The target is NAD kinase (nadK) from Syntrophomonas wolfei subsp. wolfei.

Target sequence: MKIILVNNRFKENTEKKAQEIAGQLSALNVEVIIDNGLDEPYAGTVDFIMVLGGDGTMLRAARRYGQRAIPVLGVNMGTVGFLSNIEINELAEYLPLILREEYSLEARMMLEVAVFQQQSLLTRVFCLNELLLRSNSPRMLSFALEISGQKLEPYRGDGLIVSTTTGSTAYSLSAGGPIADPQLDAFIVTPVASHIINKRPLVVSPEREISLHLLEEREAIIGIDGQIKMDFGAENRVLIKRAPHPLLMVNLKAKPFFTSIDRSLQRQ

Starting antibody Fv, with heavy chain (HC) and light chain (LC) each numbered sequentially: VH: QVQLQQWGAGLLKPSETLSLTCAVYGGSFSGYYWSWIRQPPGKGLEWIGEIYHSGSTNYNPSLKSRVTISVETSKNQFSLKLSSVTAADTAVYYCAREGFLKWSPYGMDVWGRGTLVTVSS VL: DIEMTQSPDSLAVSLGERATINCRSSQSVLYSSNNKNYLAWYQQNPGQPPKLLIYWASTRESGVPDRFSGSGSGTDFTLTISSLQAEDVAVYYCQQYYSTPRTFGQGTKVEIK

Predicted complex (target, then binder):
Amino acid sequence: MKIILVNNRFKENTEKKAQEIAGQLSALNVEVIIDNGLDEPYAGTVDFIMVLGGDGTMLRAARRYGQRAIPVLGVNMGTVGFLSNIEINELAEYLPLILREEYSLEARMMLEVAVFQQQSLLTRVFCLNELLLRSNSPRMLSFALEISGQKLEPYRGDGLIVSTTTGSTAYSLSAGGPIADPQLDAFIVTPVASHIINKRPLVVSPEREISLHLLEEREAIIGIDGQIKMDFGAENRVLIKRAPHPLLMVNLKAKPFFTSIDRSLQRQ
Amino acid sequence: QVQLQQWGAGLLKPSETLSLTCAVYGGSFSGYYWSWIRQPPGKGLEWIGEIYHSGSTNYNPSLKSRVTISVETSKNQFSLKLSSVTAADTAVYYCAREGFLKWSPYGMDVWGRGTLVTVSS
Amino acid sequence: DIEMTQSPDSLAVSLGERATINCRSSQSVLYSSNNKNYLAWYQQNPGQPPKLLIYWASTRESGVPDRFSGSGSGTDFTLTISSLQAEDVAVYYCQQYYSTPRTFGQGTKVEIK
């Protein structure tokens, strides 16, 4: 059995704990690959991914490994979030179930985001929470949104968020989008500081294709999960689709989404 | 490990339609752009166009009015049709995969062996 | 369209000597967000399809000998064969994949002197 152990090397306790867990697994003849974010993603075959940390570490793991259909377990190390399943102090209790593969999986939709120079692909990334289009200057953006070839009236404002239902509790929420059940597959399209009064958040079928491009020359940025930043200009276009594979999140311990919402948001 | 096999008629008369097919073996069809490139005898390479596994296409503007690239996803195949051929369309035609790594394209990493298509004058 | 211009059109080099091929694009092929040049080099032996040698201007494809190296950024690029071998006699093409249409240089024929 081979496991990737994902941590954040900038947090001392996380690195030390990752080494301890790797030692425990090695004693059980489990091969462990540590991914602390410095090296390229491990390319070989693995059976399981364990994420030690908060939602940010899970987002990185999802982008690196989410399209590989590998079970991913979030292990919380102190800060309450939306993407962990068990606490670090419970890991020893659940480890036998992990090794015997006695757990359920919850699928979480991901976005496939492709940025083009006119019609030429420049980059394609996957994300779990959201794409943000925003201005990179004090000036507003004027941009076009197309949904499956249907051109909406132009947007004008600070930008736009296209999120998954999992991302509904992230930046989309702060911009006025709804909280969505993460078991639903949908795009949530949320304007950021729109000057067009009737531009409301949209909930869109996951089968749709969403396209964005600028209508004027402006400096803009595409943000991915709040962690990746890409320049975006008048000759660029971005296409957003449901990713080919969902993130397969491991469920060992019942964690009711709706009863946890208030606690998670109050601690923000 | 990924291999491309291509086939189609090698001899055409002017005004006919060139039709070639490329099949993908030993790898994923999904997630890649698939290209057609041609090379007239003794000349350089000309990109004809590409198709994504979803059916989305990009064509060289110089050929766009005559070119159709399509996919048969269930068979892991893509095809080229070039209408109204002339002697100027005589070339070796290649299919190729646009390689993709670390969230970025990196050129055409797998090529078919080529099919010589001759248009009689 | 981004035009790709190679120089020289042909090159004769003694075995074991250095061969240098230049490629210039009419527009930058550098994607600033990831700092990668979307430029590739291909080798084509007679009767064979092109073979990818170098991508992202300077990254060697798997199985390509160390004597092949690529350099340059933006609009100016170089393929270097540090010590020419008999099997390196071929036509070499640069190609941009920053924009559509994809475009190739006209080719450089490398021969043994």

All structures and changes in binding described here are predictions of a computational model, and none was observed in an experiment.

## Design 1: HC positions 31 and 102

HC Gly31 to Tyr in CDR-H1, together with HC Lys102 to Glu in CDR-H3, left the modelled interface essentially unchanged. The starting antibody remained the reference, the best design so far and the basis for the next.

HC Gly31 had made a backbone hydrogen bond to target Arg124, whereas the tyrosine only grazed that residue. HC Lys102 had rested against target Glu40, and the glutamate put a negative charge near this acidic side chain. Neither change looked helpful locally, but the combined result could not show whether both were neutral or their effects cancelled.

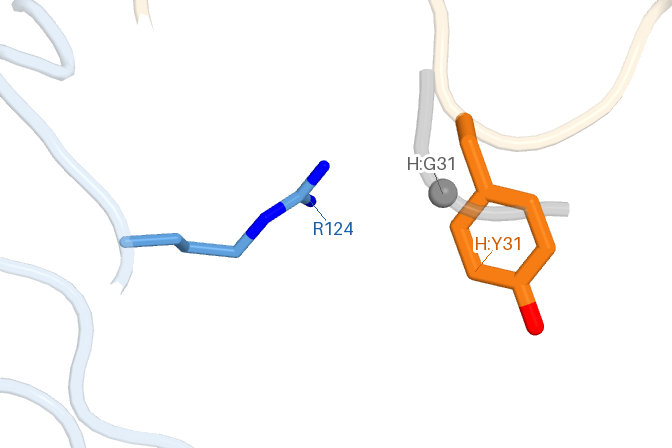
HC Gly31 to Tyr beside target Arg124, with the old side chain in gray, the new one in orange and the target residue in blue. Here and below, any dashes link polar atoms that lie close in one sampled model; the text goes by what most predictions agree on, which may be fewer bonds.

## Design 2: HC position 31

With HC Gly31 to Glu alone, the modelled interface improved greatly, and this design became the reference.

The glutamate gave up the backbone hydrogen bond and made only marginal contact with target Arg124. The gains appeared elsewhere: HC Trp103 packed against target Phe126, HC Ser104 hydrogen-bonded to target Thr123, and LC Tyr98 hydrogen-bonded to target Gln117. LC Tyr31 lost its packing on target Thr123. Longer-range attraction between the glutamate and the arginine may have helped the loops settle, although no salt bridge formed between them.

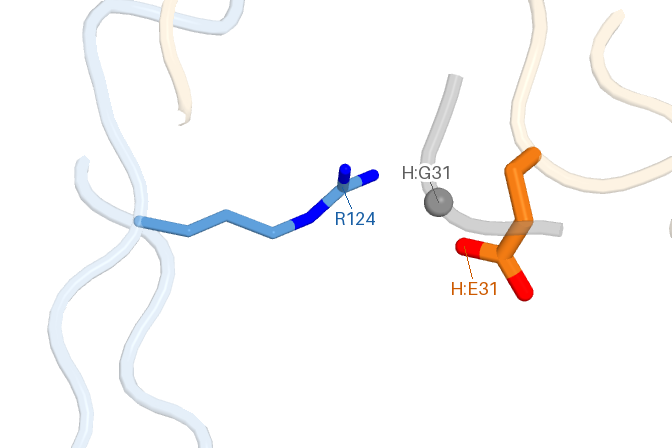
HC Gly31 to Glu, shown with target Arg124.

## Design 3: LC position 38

LC Tyr38 to Met, in CDR-L1, made the modelled interface deteriorate sharply, so the reference was kept.

The tyrosine had done two jobs, packing against target Leu122 and hydrogen-bonding to its backbone. Methionine is hydrophobic but has neither a flat ring nor a hydroxyl. The variant could not be placed reliably on the target, so the loss of those features was a likely explanation that could not be checked against new contacts.

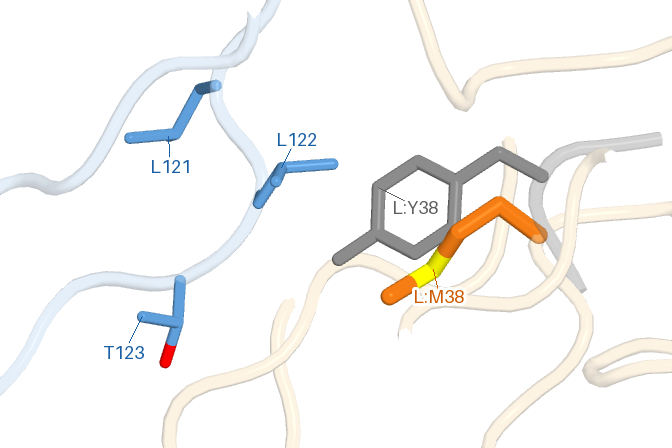
LC Tyr38 to Met near target Leu121, Leu122 and Thr123.

## Design 4: LC position 38 again

LC Tyr38 to Val also brought a large deterioration of the modelled interface and was not carried forward.

Again no dependable binding geometry emerged. Valine is short and branched, and probably could not span the distance that tyrosine covered to target Leu122. Taken with methionine, it suggested that hydrophobicity alone was insufficient here, though neither variant separated the value of the ring from that of the hydroxyl.

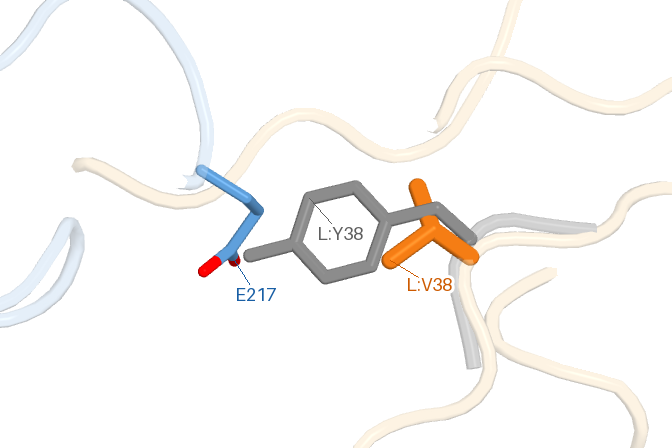
LC Tyr38 to Val with target Glu217, the old binder superimposed on the new pose.

## Design 5: HC position 102

HC Lys102 to Glu was next made by itself, and the modelled interface improved. The new reference carried glutamate at both HC 31 and HC 102.

In this background, neither lysine nor glutamate at HC 102 held a stable contact with the target, so direct contacts did not explain the gain. Reversing the charge may have suited the wider electrostatic surroundings. The same substitution had brought no net gain alongside HC Tyr31, a reminder that a combined result can be a poor guide to its parts.

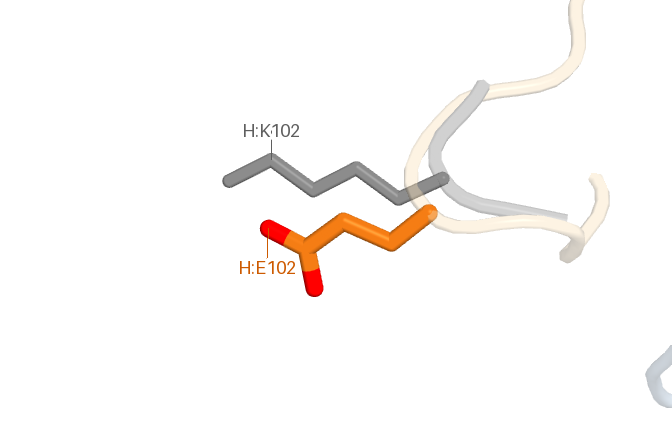
HC Lys102 to Glu, with no target residue near enough to be drawn.

## Design 6: HC positions 31 and 50, LC position 102

This design combined HC Glu31 to Gly, HC Glu50 to Tyr in CDR-H2, and LC Arg102 to Tyr in CDR-L3. The modelled interface deteriorated greatly, and the reference stood.

HC Gly31 recovered its backbone hydrogen bond to target Arg124. HC Tyr50 brushed target Phe116, Gln119 and Leu121, where the glutamate had made no lasting contact. LC Arg102 had hydrogen-bonded to target Ser120, but its replacement found no steady partner.

The binder also shifted. HC Tyr52 engaged target Glu112 and HC Ser54 reached target Lys241, while HC Trp103 lost its packing on target Arg124 and Phe126, and HC Ser104 lost a hydrogen bond to the backbone of target Leu122. The added rings may have displaced the loops, but no single substitution could be blamed.

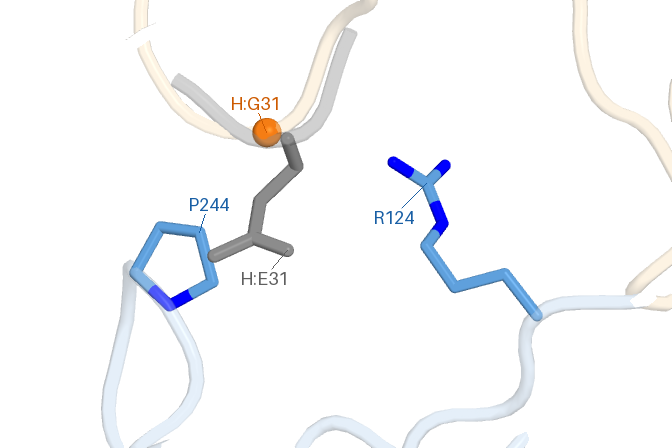
HC Glu31 to Gly with target Arg124 and Pro244, the old binder overlaid on the new pose.

## Design 7: HC position 31 again

After HC Glu31 to Ser, the modelled interface deteriorated, and the glutamate was retained.

Both side chains made only glancing contact with target Arg124, so the contacts did not distinguish them. Serine is polar but uncharged, and the result fitted the idea that, in this pose, a negative charge near the arginine helped even without close pairing.

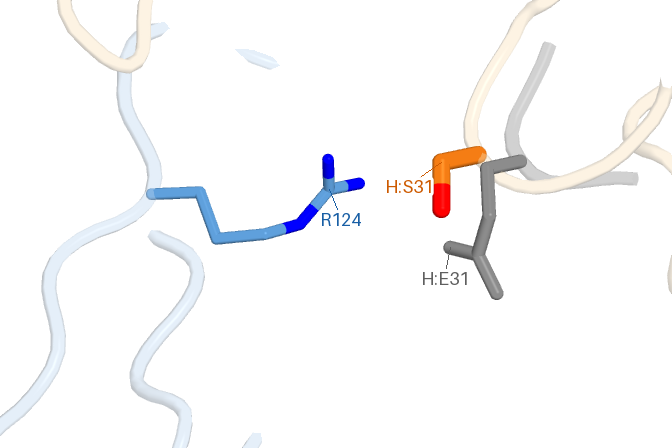
HC Glu31 to Ser next to target Arg124.

## Design 8: HC positions 31 and 50, LC position 102 again

HC Glu31 to Gly was now joined by HC Glu50 to Ser and LC Arg102 to Trp. The result was a deterioration of the modelled interface, leaving the reference as it was.

HC Gly31 again bonded through its backbone to target Arg124, and HC 50 had no steady target contact before or after. LC Trp102 preserved the hydrogen bond to target Ser120. New packing appeared, including HC Tyr52 on target Arg124 and LC Thr100 on target Gln119, but HC Ser104 lost its hydrogen bonds to target Thr123 and the Leu122 backbone. Those losses, or the removal of HC Glu31, may have outweighed the added packing.

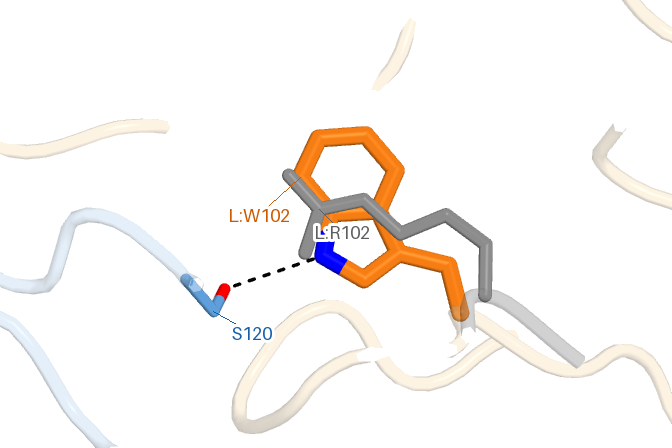
LC Arg102 to Trp beside target Ser120.

## Design 9: HC positions 31 and 105

HC Glu31 to Gly was paired with HC Pro105 to Leu in CDR-H3, and the modelled interface improved slightly. Both substitutions passed into the reference, which kept HC Glu102.

HC Gly31 regained its backbone hydrogen bond to target Arg124. HC Pro105 had packed against target Leu122, whereas the leucine only skimmed target Leu121 and Leu122. The binder moved, bringing HC Ser30 against target Pro244 and letting HC Tyr52 pack on and hydrogen-bond to target Glu112. HC Trp103 gave up its backbone-to-backbone hydrogen bond with target Arg124 and its packing on target Arg124 and Phe126.

In this pose HC Glu102 formed salt bridges with Arg63 and Arg64 on a target helix. Proline restricts the backbone, so its removal may have let CDR-H3 rearrange, but that substitution was not tested alone.

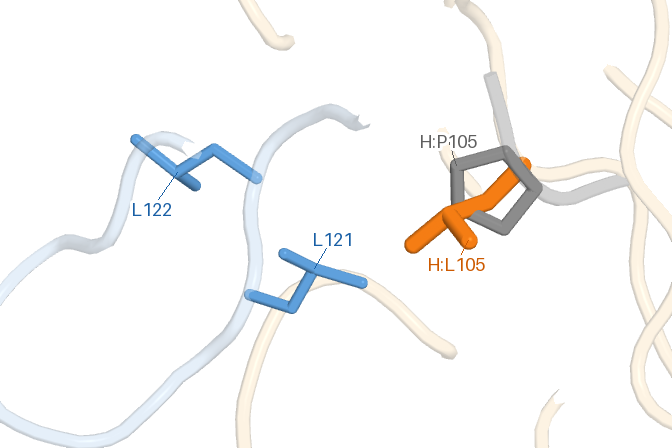
HC Pro105 to Leu near target Leu121 and Leu122, the old binder superimposed on the new pose.

## Design 10: HC position 54, LC positions 32 and 99

HC Ser54 to Glu in CDR-H2, LC Ser32 to Arg in CDR-L1 and LC Ser99 to Thr in CDR-L3 were made together. The modelled interface deteriorated, and none was kept.

Each serine had lightly touched a target residue, and each replacement made a definite interaction with it. HC Glu54 formed a salt bridge with target Lys241, LC Arg32 paired likewise with target Asp231, and LC Thr99 hydrogen-bonded to target Ser120. Further contacts appeared elsewhere, but HC Phe100 no longer packed on target Leu121. Surface charge pairs often gain little because water already solvates both partners well, so they may not have repaid the lost hydrophobic contact.

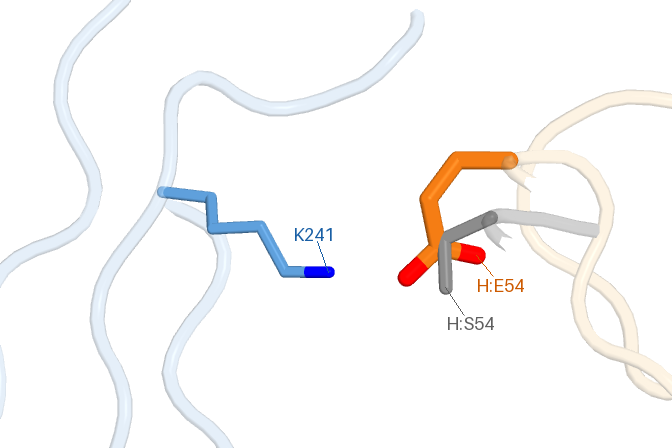
HC Ser54 to Glu, shown with target Lys241.

## Design 11: HC position 102, LC position 34

With HC Glu102 to Gln and, in CDR-L1, LC Asn34 to Tyr, the modelled interface deteriorated severely. The reference did not change.

HC Glu102 had lain against target Arg63 and Arg64 and paired with their charges, despite the nearby target Glu40. LC Asn34 had made no stable contact. The variant's placement was too uncertain to read new contacts. Glutamine keeps roughly the shape of glutamate without its charge, which pointed to the salt bridges, although the bulkier LC Tyr34 could also have contributed.

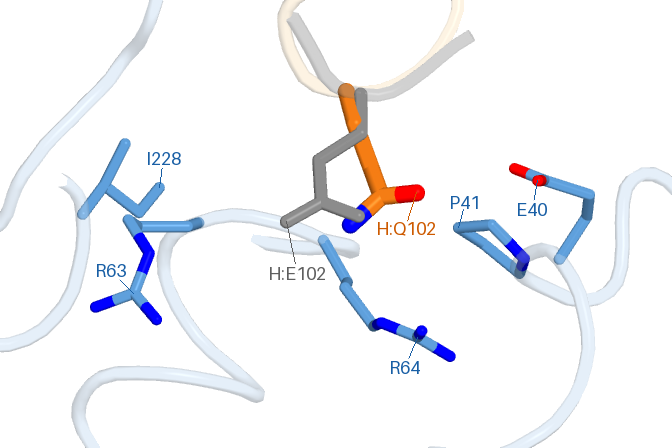
HC Glu102 to Gln among target Glu40, Pro41, Arg63, Arg64 and Ile228.

## Design 12: HC positions 102 and 105

HC Glu102 to Thr with HC Leu105 to Pro produced a large deterioration of the modelled interface, and both were discarded.

The short, neutral threonine lost the salt bridges to target Arg63 and Arg64 and merely grazed target Glu40. The proline, like the leucine, lightly touched target Leu121 and Leu122. The binder shifted and recovered some earlier contacts, including the backbone bond between HC Trp103 and target Arg124, while losing those of HC Ser30 with target Pro244 and HC Tyr52 with target Glu112. This suggested that HC Glu102, HC Leu105 or both supported the reference pose.

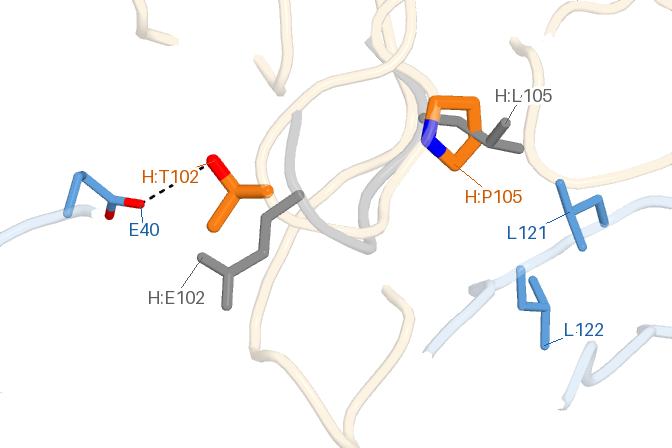
HC Glu102 to Thr and HC Leu105 to Pro with target Glu40, Leu121 and Leu122, the old binder overlaid on the new pose.

## Design 13: HC positions 28 and 102, LC position 99

HC Ser28 to Lys in CDR-H1 was combined with HC Glu102 to Arg and LC Ser99 to His. The modelled interface deteriorated greatly, so the reference held.

HC Ser28 and LC Ser99 had been in marginal contact with target His245 and Ser120, respectively. No trustworthy pose was obtained for the variant. Arginine at HC 102 would put a positive charge where glutamate had paired with target Arg63 and Arg64, making repulsion a plausible cause, though the other substitutions could not be excluded.

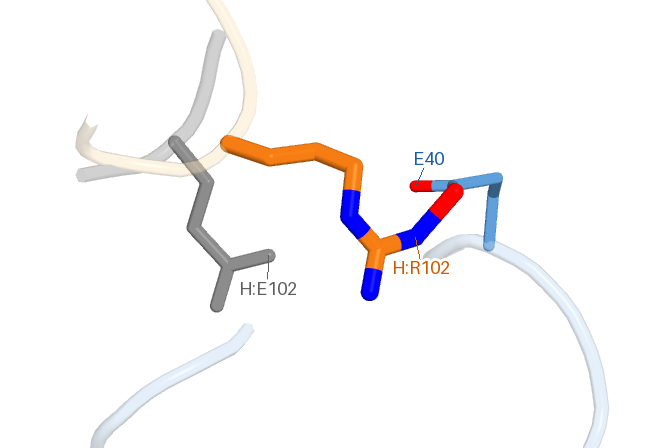
HC Glu102 to Arg with target Glu40, the old binder superimposed on the new pose.

## Design 14: HC position 105

On its own, HC Leu105 to Val caused the modelled interface to deteriorate sharply, and leucine stayed.

The leucine's light contacts with target Leu121 and Leu122 did not explain so large an effect, and the variant could not be positioned with confidence. Valine branches next to the backbone and, like proline, limits its conformations. This position may therefore have mattered mainly through the shape of CDR-H3.

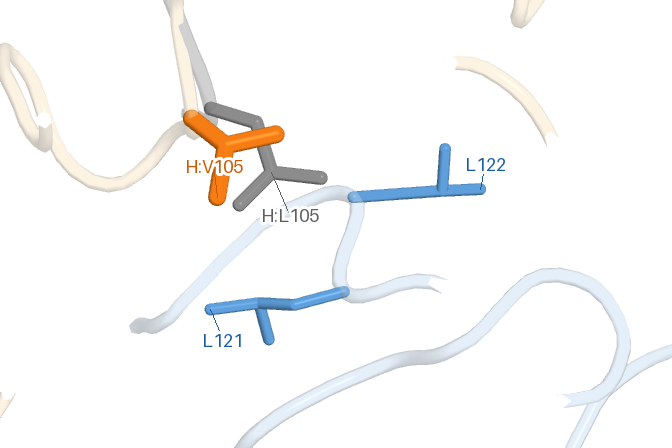
HC Leu105 to Val near target Leu121 and Leu122, the old binder overlaid on the new pose.

## The final design and what the predictions favored

Design 9 was the best overall: VH: QVQLQQWGAGLLKPSETLSLTCAVYGGSFSGYYWSWIRQPPGKGLEWIGEIYHSGSTNYNPSLKSRVTISVETSKNQFSLKLSSVTAADTAVYYCAREGFLEWSLYGMDVWGRGTLVTVSS VL: DIEMTQSPDSLAVSLGERATINCRSSQSVLYSSNNKNYLAWYQQNPGQPPKLLIYWASTRESGVPDRFSGSGSGTDFTLTISSLQAEDVAVYYCQQYYSTPRTFGQGTKVEIK

It differed from the start only by HC Lys102 to Glu and HC Pro105 to Leu, since HC 31 had returned to glycine. Its modelled interface was greatly improved over the starting one and was predicted with moderate confidence.

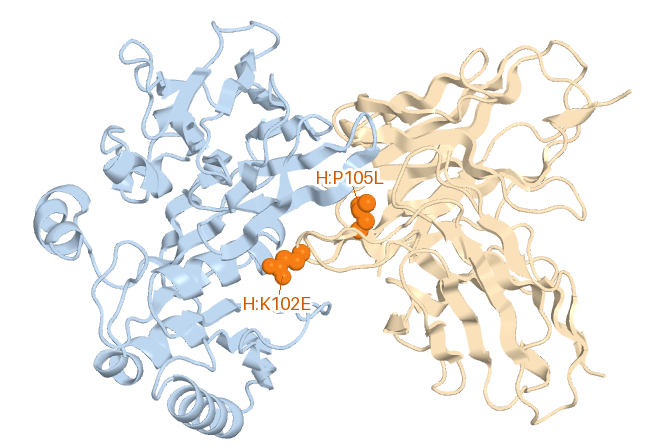
The whole final complex, with the target in pale blue, the binder in pale orange and the side chains that differ from the start as orange spheres.

The predictions favored a binder that covered the target strand from Ser120 to Val125 with aromatic side chains and hydrogen bonds. HC Tyr33 and Phe100 lay on target Leu121, and LC Tyr31, Tyr38 and Tyr98 gathered around target Leu122. HC Trp103 packed against target Thr123, Val125, Ile228 and Met230. Hydrogen bonds joined HC Gly31 to target Arg124, HC Tyr52 to target Glu112, LC Ser33 to the backbone of target Asp231, and LC Thr100 to target Ser120.

Among the positions varied, the predictions favored tyrosine at LC 38, a negative charge at HC 102 facing target Arg63 and Arg64, and leucine at HC 105. HC 31 depended on context: glutamate was preferred with HC Pro105, while glycine served alongside HC Leu105. The predictions went against methionine or valine at LC 38 and valine at HC 105. On the less direct evidence of combined substitutions, they also went against neutral or positive residues at HC 102, replacing HC Glu50 and LC Arg102 together, and adding surface charge pairs at the expense of hydrophobic packing.